# Mutating a nanobody against a bacterial PIN domain protein

The starting design was a 112-residue nanobody, modelled with all three of its CDR loops and part of its framework resting against a bacterial PIN domain-containing protein. All structures and binding outcomes described here were computed, not measured.

Target sequence: MNLLLDTHALIWAANEPEKLPSAVRSAIEDPDNHIWISAVSAIEVAIKFRIGKLEGADELAKRFETVIAGFGFDQLPISVAHASLAGLLPFDHRDPFDRILIAQSQIEQYALVSNEKLFDQLGVIRFW

Starting nanobody sequence: EVQLVESGGGLVQAGGSLRLSCVASGITNAFNLAAWYRQPPGNERDWVATIDGSSTIYADSVKGRFTVSRDNAKNTLYLQMNSLEPEDTATYYCWDQRHQIWGQGTLVTVSS

Residues are numbered sequentially along each chain, so nanobody positions do not follow a standard antibody scheme.

The nanobody covered a surface where the two ends of the target chain lie together. Near the middle was the target's I125, a loop residue surrounded by nanobody L33 and A35 of CDR1, T50 of CDR2 and W95 of CDR3. On one side, CDR2 residues D52, S55 and I57 met the target's N-terminal strand at M1 and N2, while I57 and the framework residue W47 lay against target F127. On the other, CDR3 residues Q97, R98 and Q100 formed hydrogen bonds around target S105, Q109, G123 and I125, largely with the backbone.

Each variant was made from the best design so far, called the current lead, and compared with it.

## Variant 1: L33Q

L33Q, in CDR1, was predicted to impair binding severely. The leucine had rested against target Q109, Y110 and I125, but with glutamine the nanobody could no longer be placed reliably on the target. Glutamine is longer than leucine and ends in an amide that needs hydrogen-bonding partners, which may have suited this partly nonpolar site poorly. The starting design remained the lead.

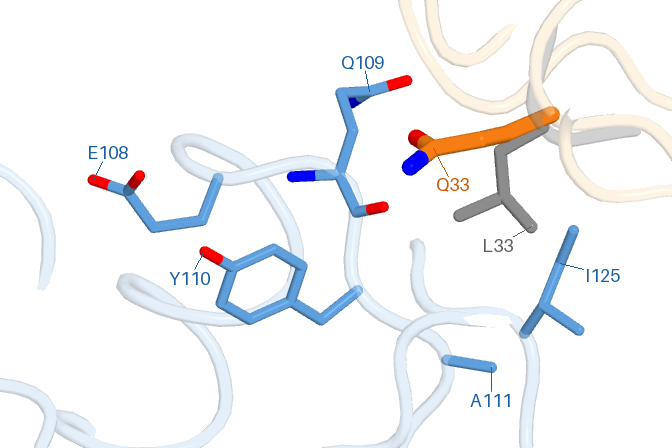
L33Q overlaid on the earlier design's pose, with the old side chain in gray, the new one in orange and target residues, including Q109, Y110 and I125, in blue. The close-ups each come from a single predicted structure, whose polar contacts are dashed; the text counts only contacts that most of the models share.

## Variant 2: L33I and I57F

The variant combining L33I in CDR1 with I57F in CDR2 was expected to be a much weaker binder, and it was discarded. No dependable pose remained to show what became of L33's contacts with target Q109, Y110 and I125, or I57's with M1 and F127. Both mutations preserved hydrophobicity but changed shape: isoleucine branches closer to the backbone than leucine, and phenylalanine adds a rigid ring. Either or both could have spoiled the fit.

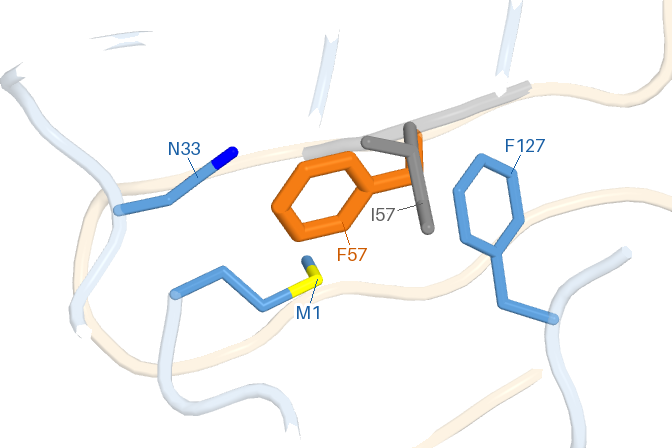
I57F superimposed on the earlier design's pose, with target M1, N33 and F127.

## Variant 3: A35P

With A35P, the modelled interaction got far weaker. The alanine's methyl group had touched target I125, whereas the proline variant had no well-defined binding position. Proline lacks a backbone NH and restricts the chain's angles, so it may have distorted the end of CDR1, where the loop runs into a framework strand. A35 was kept.

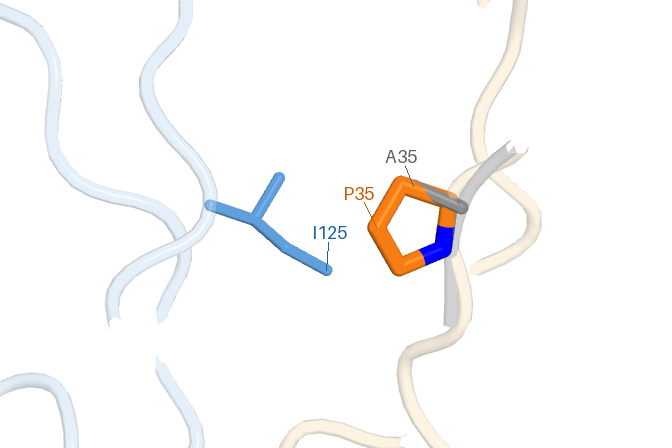
A35P placed on the earlier design's pose beside target I125.

## Variant 4: R98P

The CDR3 mutation R98P was predicted to weaken binding sharply. R98 had lain against target Q109 and hydrogen-bonded to it through its own backbone, and the proline variant yielded no trustworthy complex. Because that bond came from the main chain, proline's effect on backbone geometry and hydrogen bonding was a plausible cause. The lead did not change.

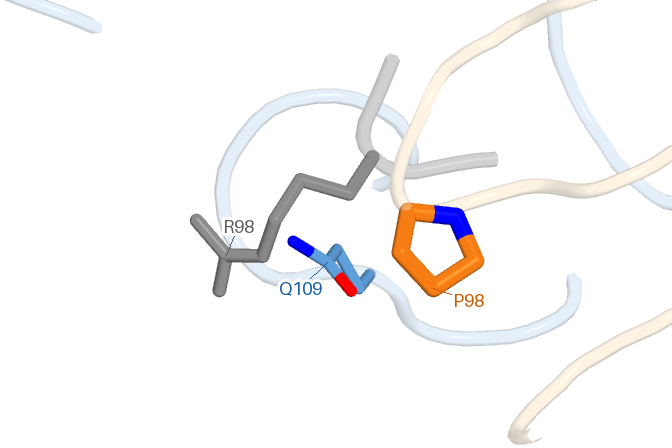
R98P near target Q109.

## Variant 5: Q97W

Q97W, one position earlier in CDR3, was expected to reduce affinity greatly. The glutamine had formed hydrogen bonds to the backbone of target S105 and I125 while fitting against Q109 and V124. With tryptophan, the nanobody's placement became uncertain. A slender side chain with an amide tip can both donate and accept hydrogen bonds in a confined space, and a bulky indole probably could not reproduce that arrangement. Q97 stayed.

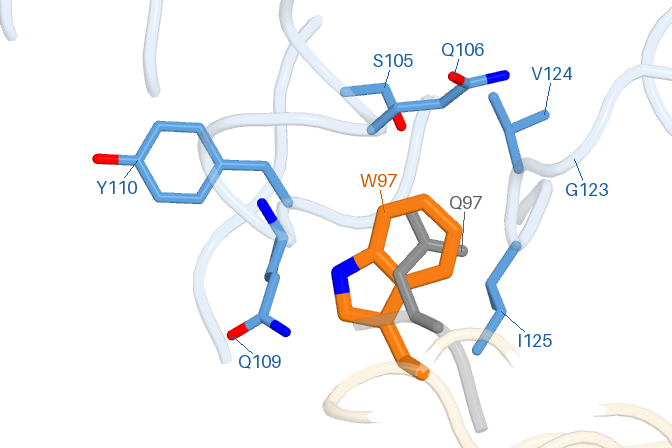
Q97W among target S105, Q106, Q109, V124 and I125.

## Variant 6: I57F and W95L

Pairing I57F with the CDR3 mutation W95L was predicted to impair binding heavily. In the lead, I57 had touched target M1 and F127, and W95 had covered G123 and I125. The variant, which added bulk at one site and removed it at the other, gave no reliable pose and was dropped. I57F had now appeared in two unfavorable pairs, but never alone, so its own effect remained unknown.

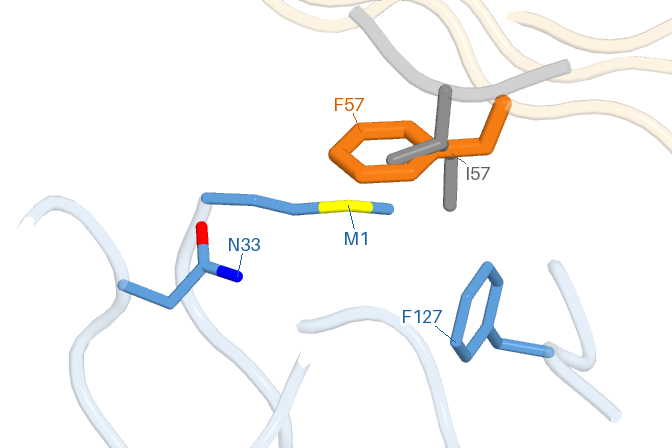
I57F with target M1, N33 and F127.

## Variant 7: L33F

The modelled interaction got much weaker with L33F. Leucine's contacts with target Q109, Y110 and I125 gave way to a complex with no settled arrangement. Since phenylalanine is also hydrophobic, the result suggested that its ring was too large or too flat for the space. The starting design was still the lead.

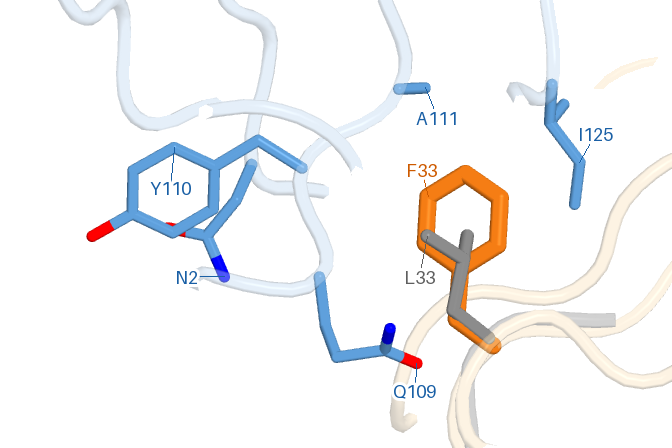
L33F laid over the earlier design's pose, with target residues including Q109, Y110 and I125.

## Variant 8: I57M

I57M was predicted to improve binding. Methionine kept the isoleucine's contacts with target M1 and F127, and nearby T50 of the nanobody now touched M1 as well. Methionine is nonpolar but unbranched and flexible, which may have let it adapt to these two hydrophobic side chains and allowed CDR2 to settle more closely. This variant became the current lead.

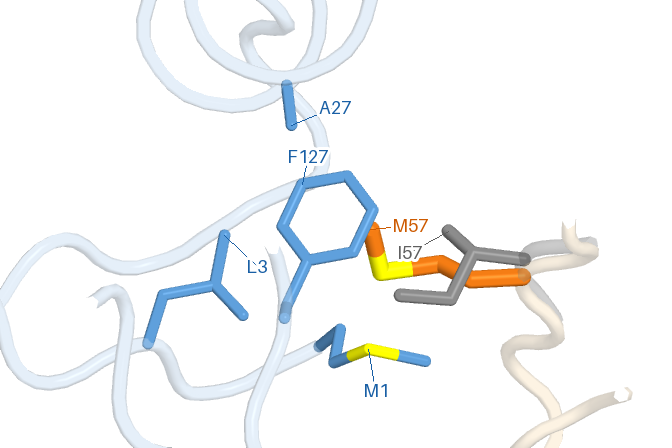
I57M with target M1, L3, A27 and F127.

## Variant 9: L33S and T50I

Together, L33S and the CDR2 mutation T50I were predicted to leave binding about the same. Serine kept the contact with target Q109 but lost those with Y110 and I125, while I50 touched M1 and I125 as threonine had. Elsewhere, nanobody W47 gained a hydrogen bond to the backbone of target R126, D52 gained one to N2, and Q97 came to rest against I125.

These gains may have offset the lost leucine contacts, although the two mutations could not be judged separately. At least in this pairing, a small polar residue was tolerated at position 33, hinting that fit mattered more there than hydrophobicity. Neither mutation was adopted from this variant.

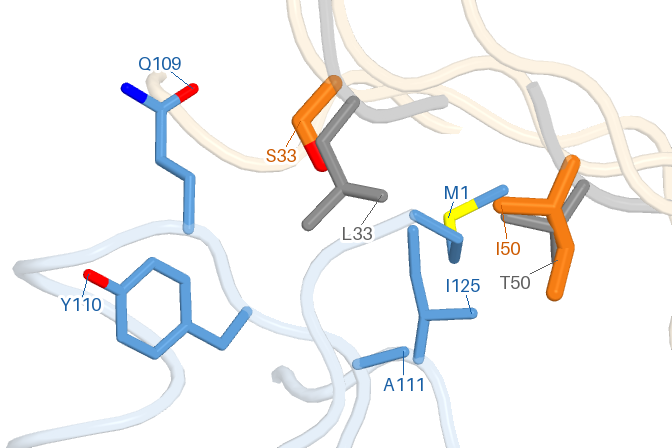
L33S and T50I with target M1, Q109, Y110 and I125.

## Variant 10: T50L

T50L was expected to make little difference to affinity. Leucine retained the contacts with target M1 and I125 and extended to F127, and nanobody M57 reached target A27. However, nanobody D46 also came close to target D120, bringing two negative charges together. Their repulsion may have cancelled any benefit from the added nonpolar packing. The I57M design remained the lead.

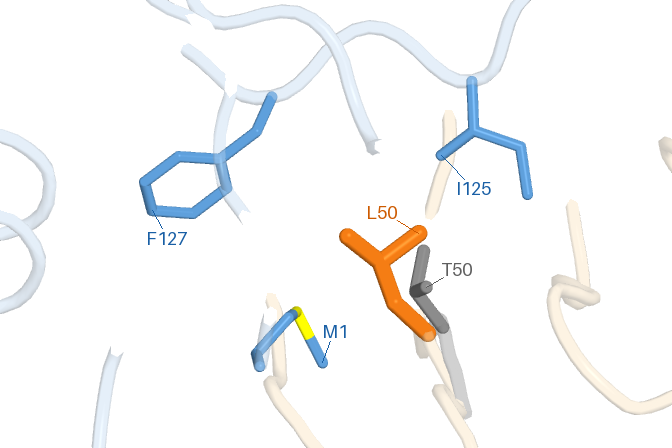
T50L beside target M1, I125 and F127.

## Variant 11: L33F

L33F, this time in the presence of M57, was again predicted to weaken binding drastically. As before, replacing the leucine that touched target Q109, Y110 and I125 left no credible pose. The change in CDR2 had apparently done nothing to accommodate an aromatic ring in CDR1, and L33 was retained.

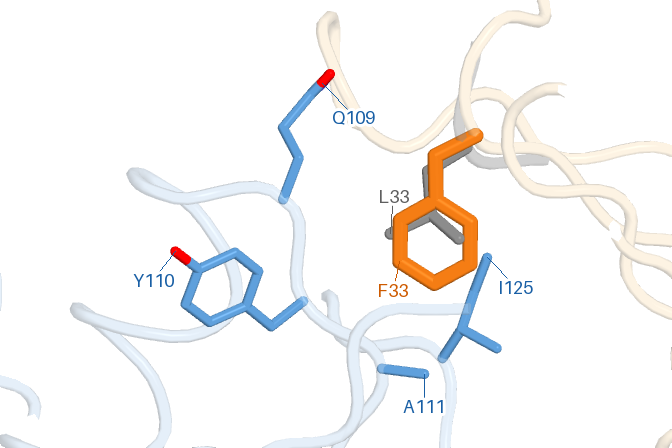
L33F overlaid on the earlier design's pose, with target Q109, Y110, A111 and I125.

## Variant 12: S55G

The variant carrying S55G, in CDR2, was expected to be a much stronger binder. Serine had touched target M1 and hydrogen-bonded to its backbone, whereas glycine made hardly any contact. The neighboring nanobody residue S54 took over the bond to the M1 backbone, and M57 extended to target L3, although Q100 lost its contact with target Q106.

Glycine can adopt backbone angles that are costly for other residues, so it may have let the CDR2 turn take a shape better matched to the target's N-terminus. On that reading, a residue can contribute by positioning its neighbors. S55G joined I57M in the current lead.

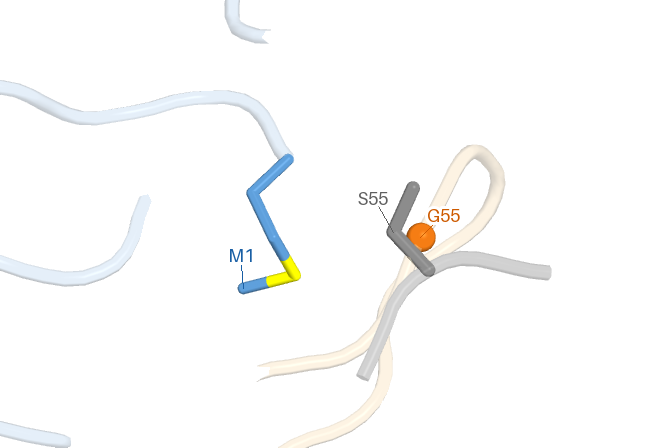
S55G next to target M1.

## Variant 13: N32L

With N32L in CDR1, the modelled interaction was essentially unchanged. Asparagine only grazed target Q109, and leucine did no more. A hydrophobic side chain probably had little to offer where there was so little target surface to bury against, and the mutation was not kept.

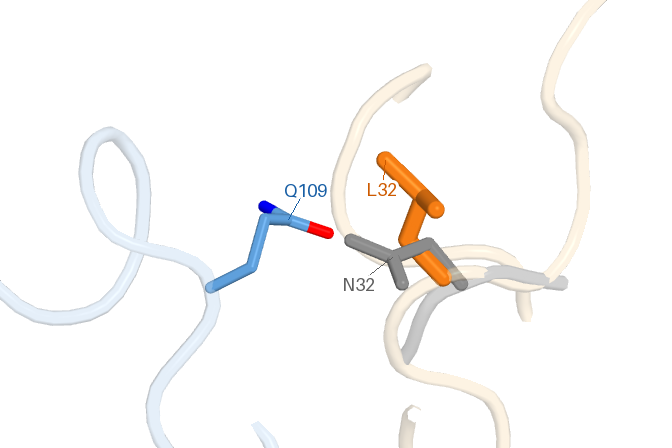
N32L near target Q109.

## Variant 14: R98G

R98G was predicted to strengthen binding. Arginine's packing and backbone hydrogen bond with target Q109 gave way to only a marginal contact, while the backbone of nanobody L33 gained a hydrogen bond to Q109. The arginine side chain was evidently dispensable in the model. Taken with R98P, this suggested that the position benefited from backbone freedom, which glycine increases and proline removes. R98G was carried into the lead.

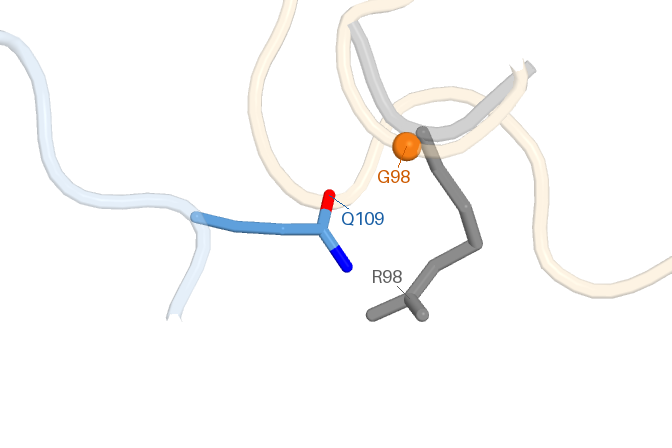
R98G beside target Q109.

## Variant 15: T50I and S54D

The CDR2 pair T50I and S54D was expected to enhance affinity. I50 lay against target M1 and I125, as threonine had, with an ethyl group in place of the hydroxyl. D54 exchanged serine's hydrogen bond to the M1 backbone for one to target N2, and nanobody W47 gained a bond to the backbone of R126, as it had in the earlier variant containing T50I.

Isoleucine suits nonpolar neighbors, and aspartate is a good hydrogen-bond acceptor, so either could have helped. Neither was tested alone, and both entered the current lead.

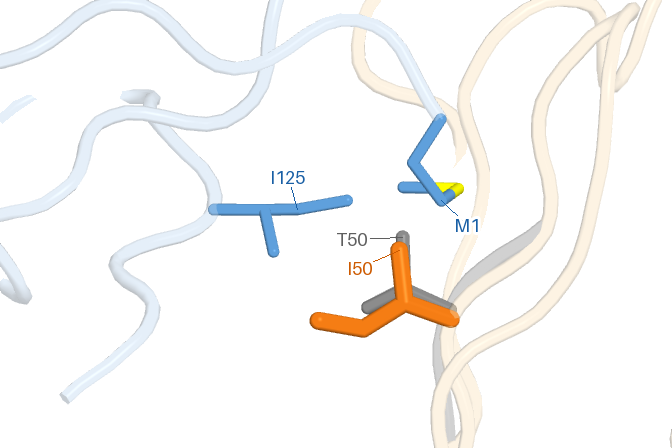
T50I with target M1 and I125.

## Variant 16: N32P and D52T

N32P in CDR1 and D52T in CDR2 were together predicted to impair binding substantially. Position 32 remained at the fringe of target Q109. T52 still touched target M1 but lacked aspartate's hydrogen bond to the backbone of N2. Losing that bond may have loosened CDR2, but proline could also have strained CDR1 without changing any direct contact. The pair was rejected.

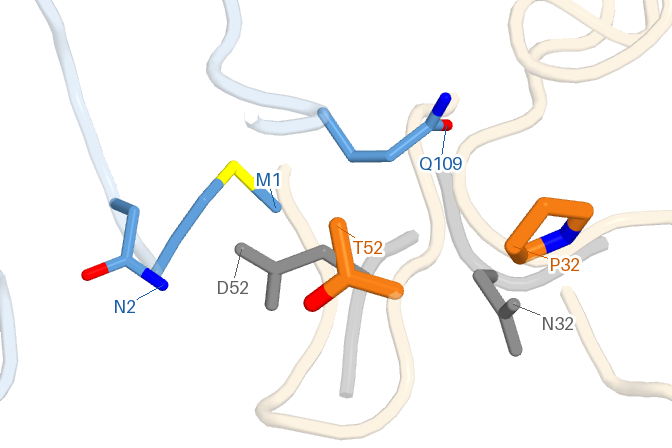
D52T and N32P with target M1, N2 and Q109.

## Variant 17: A34V and Q97H

The modelled interaction got far weaker when A34V in CDR1 was combined with Q97H. Residue 34 only brushed target I125 in either form. In the current lead, Q97 had hydrogen-bonded to both the side chain and backbone of target S105 and to the backbone of I125, and had touched V124. Histidine kept only the S105 backbone bond and leaned against Q106 and Q109 instead.

Nanobody I50 gained contact with target F127, but the bond from W47 to R126 disappeared, as did a backbone bond from G98 to Q109 present in this model of the lead. Histidine's ring seemed unable to bridge the site as glutamine did, though valine may have shared responsibility. Neither mutation was kept.

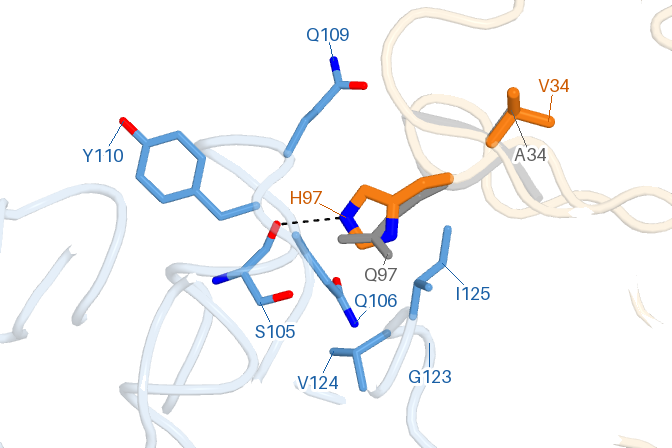
Q97H and A34V with target residues including S105, Q106, Q109, V124 and I125.

## Variant 18: W95L

W95L, now on its own, was expected to reduce affinity. Tryptophan had spanned target G123 and I125, but leucine reached only I125. Nanobody Q97 touched I125 yet lost its hydrogen bond to that residue's backbone, and the bonds from W47 to target R126 and from G98 to target Q109 also vanished. The broad indole probably both covered the target loop and helped hold its neighbors in position. W95 remained in the lead.

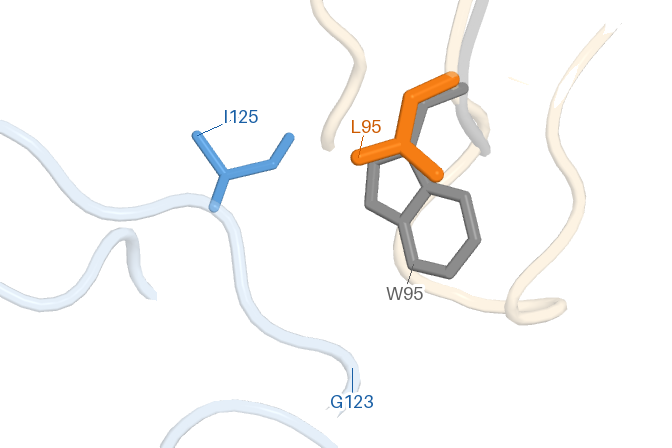
W95L against target G123 and I125.

## Variant 19: A34G and I51R

The variant with A34G in CDR1 and I51R in CDR2 was expected to be a weaker binder. Before and after mutation, these positions scarcely touched target I125 and M1, respectively, so their own contacts did not explain the result. The visible change was at nanobody Q97, which lost its bonds to the S105 side chain and I125 backbone and its contact with V124, instead touching target Q109 and bonding to the G123 backbone. One or both mutations may have disturbed the structure supporting the loops. The lead was unchanged.

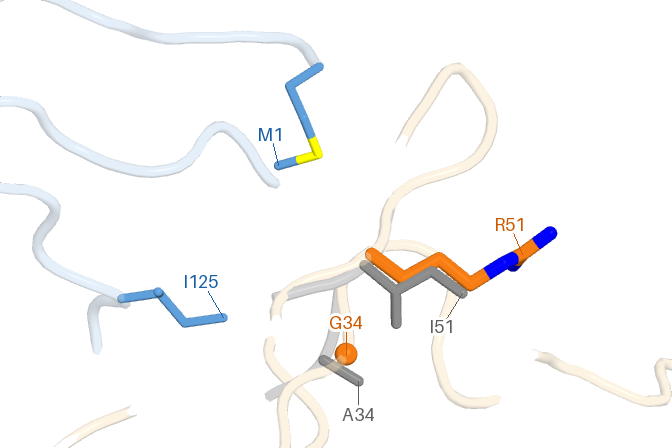
A34G and I51R with target M1 and I125.

## The resulting design

The best design was variant 15, which carried T50I, S54D, S55G, I57M and R98G. It was predicted to bind far more strongly than the starting nanobody, and its interface was modelled with confidence.

Final nanobody sequence: EVQLVESGGGLVQAGGSLRLSCVASGITNAFNLAAWYRQPPGNERDWVAIIDGDGTMYADSVKGRFTVSRDNAKNTLYLQMNSLEPEDTATYYCWDQGHQIWGQGTLVTVSS

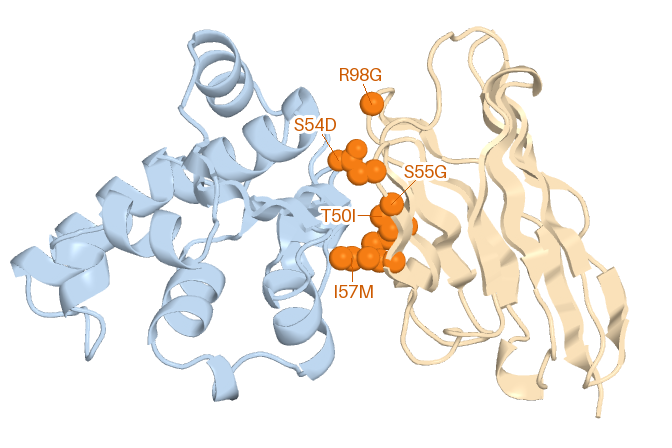
The whole final complex, with the target in pale blue, the nanobody in pale orange and side chains that differ from the start as orange spheres.

## What this target wants from a binder

The predictions favored well-fitted nonpolar packing around target I125, supplied by nanobody L33, A35, I50 and W95. Position 95 did better with broad tryptophan than with leucine. Position 33 was best left as leucine, with serine tolerated alongside T50I. Position 50 accepted threonine, leucine or isoleucine, with no isolated gain from either of the larger residues.

At target M1, L3 and F127, the predictions favored a flexible methionine at nanobody position 57, with W47 also covering F127. Aspartates at 52 and 54 provided hydrogen bonds to target N2, although neither was tested in isolation. On the other side, glutamine at 97 bridged target S105 and I125, while Q100, never mutated, bonded to the G123 backbone. Glycine was preferred at 55 and 98, probably because it let the loops adjust.

The predictions argued against glutamine or phenylalanine at nanobody position 33, proline at 35 or 98, and tryptophan at 97. L33I, I57F, N32P, D52T, Q97H, I51R and both mutations of A34 appeared only in unfavorable pairs, so they warrant caution without individual blame. Overall, the modelled interface favored keeping the packing at I125 and the hydrogen bonds around it intact, while giving the flanking loops freedom to fit.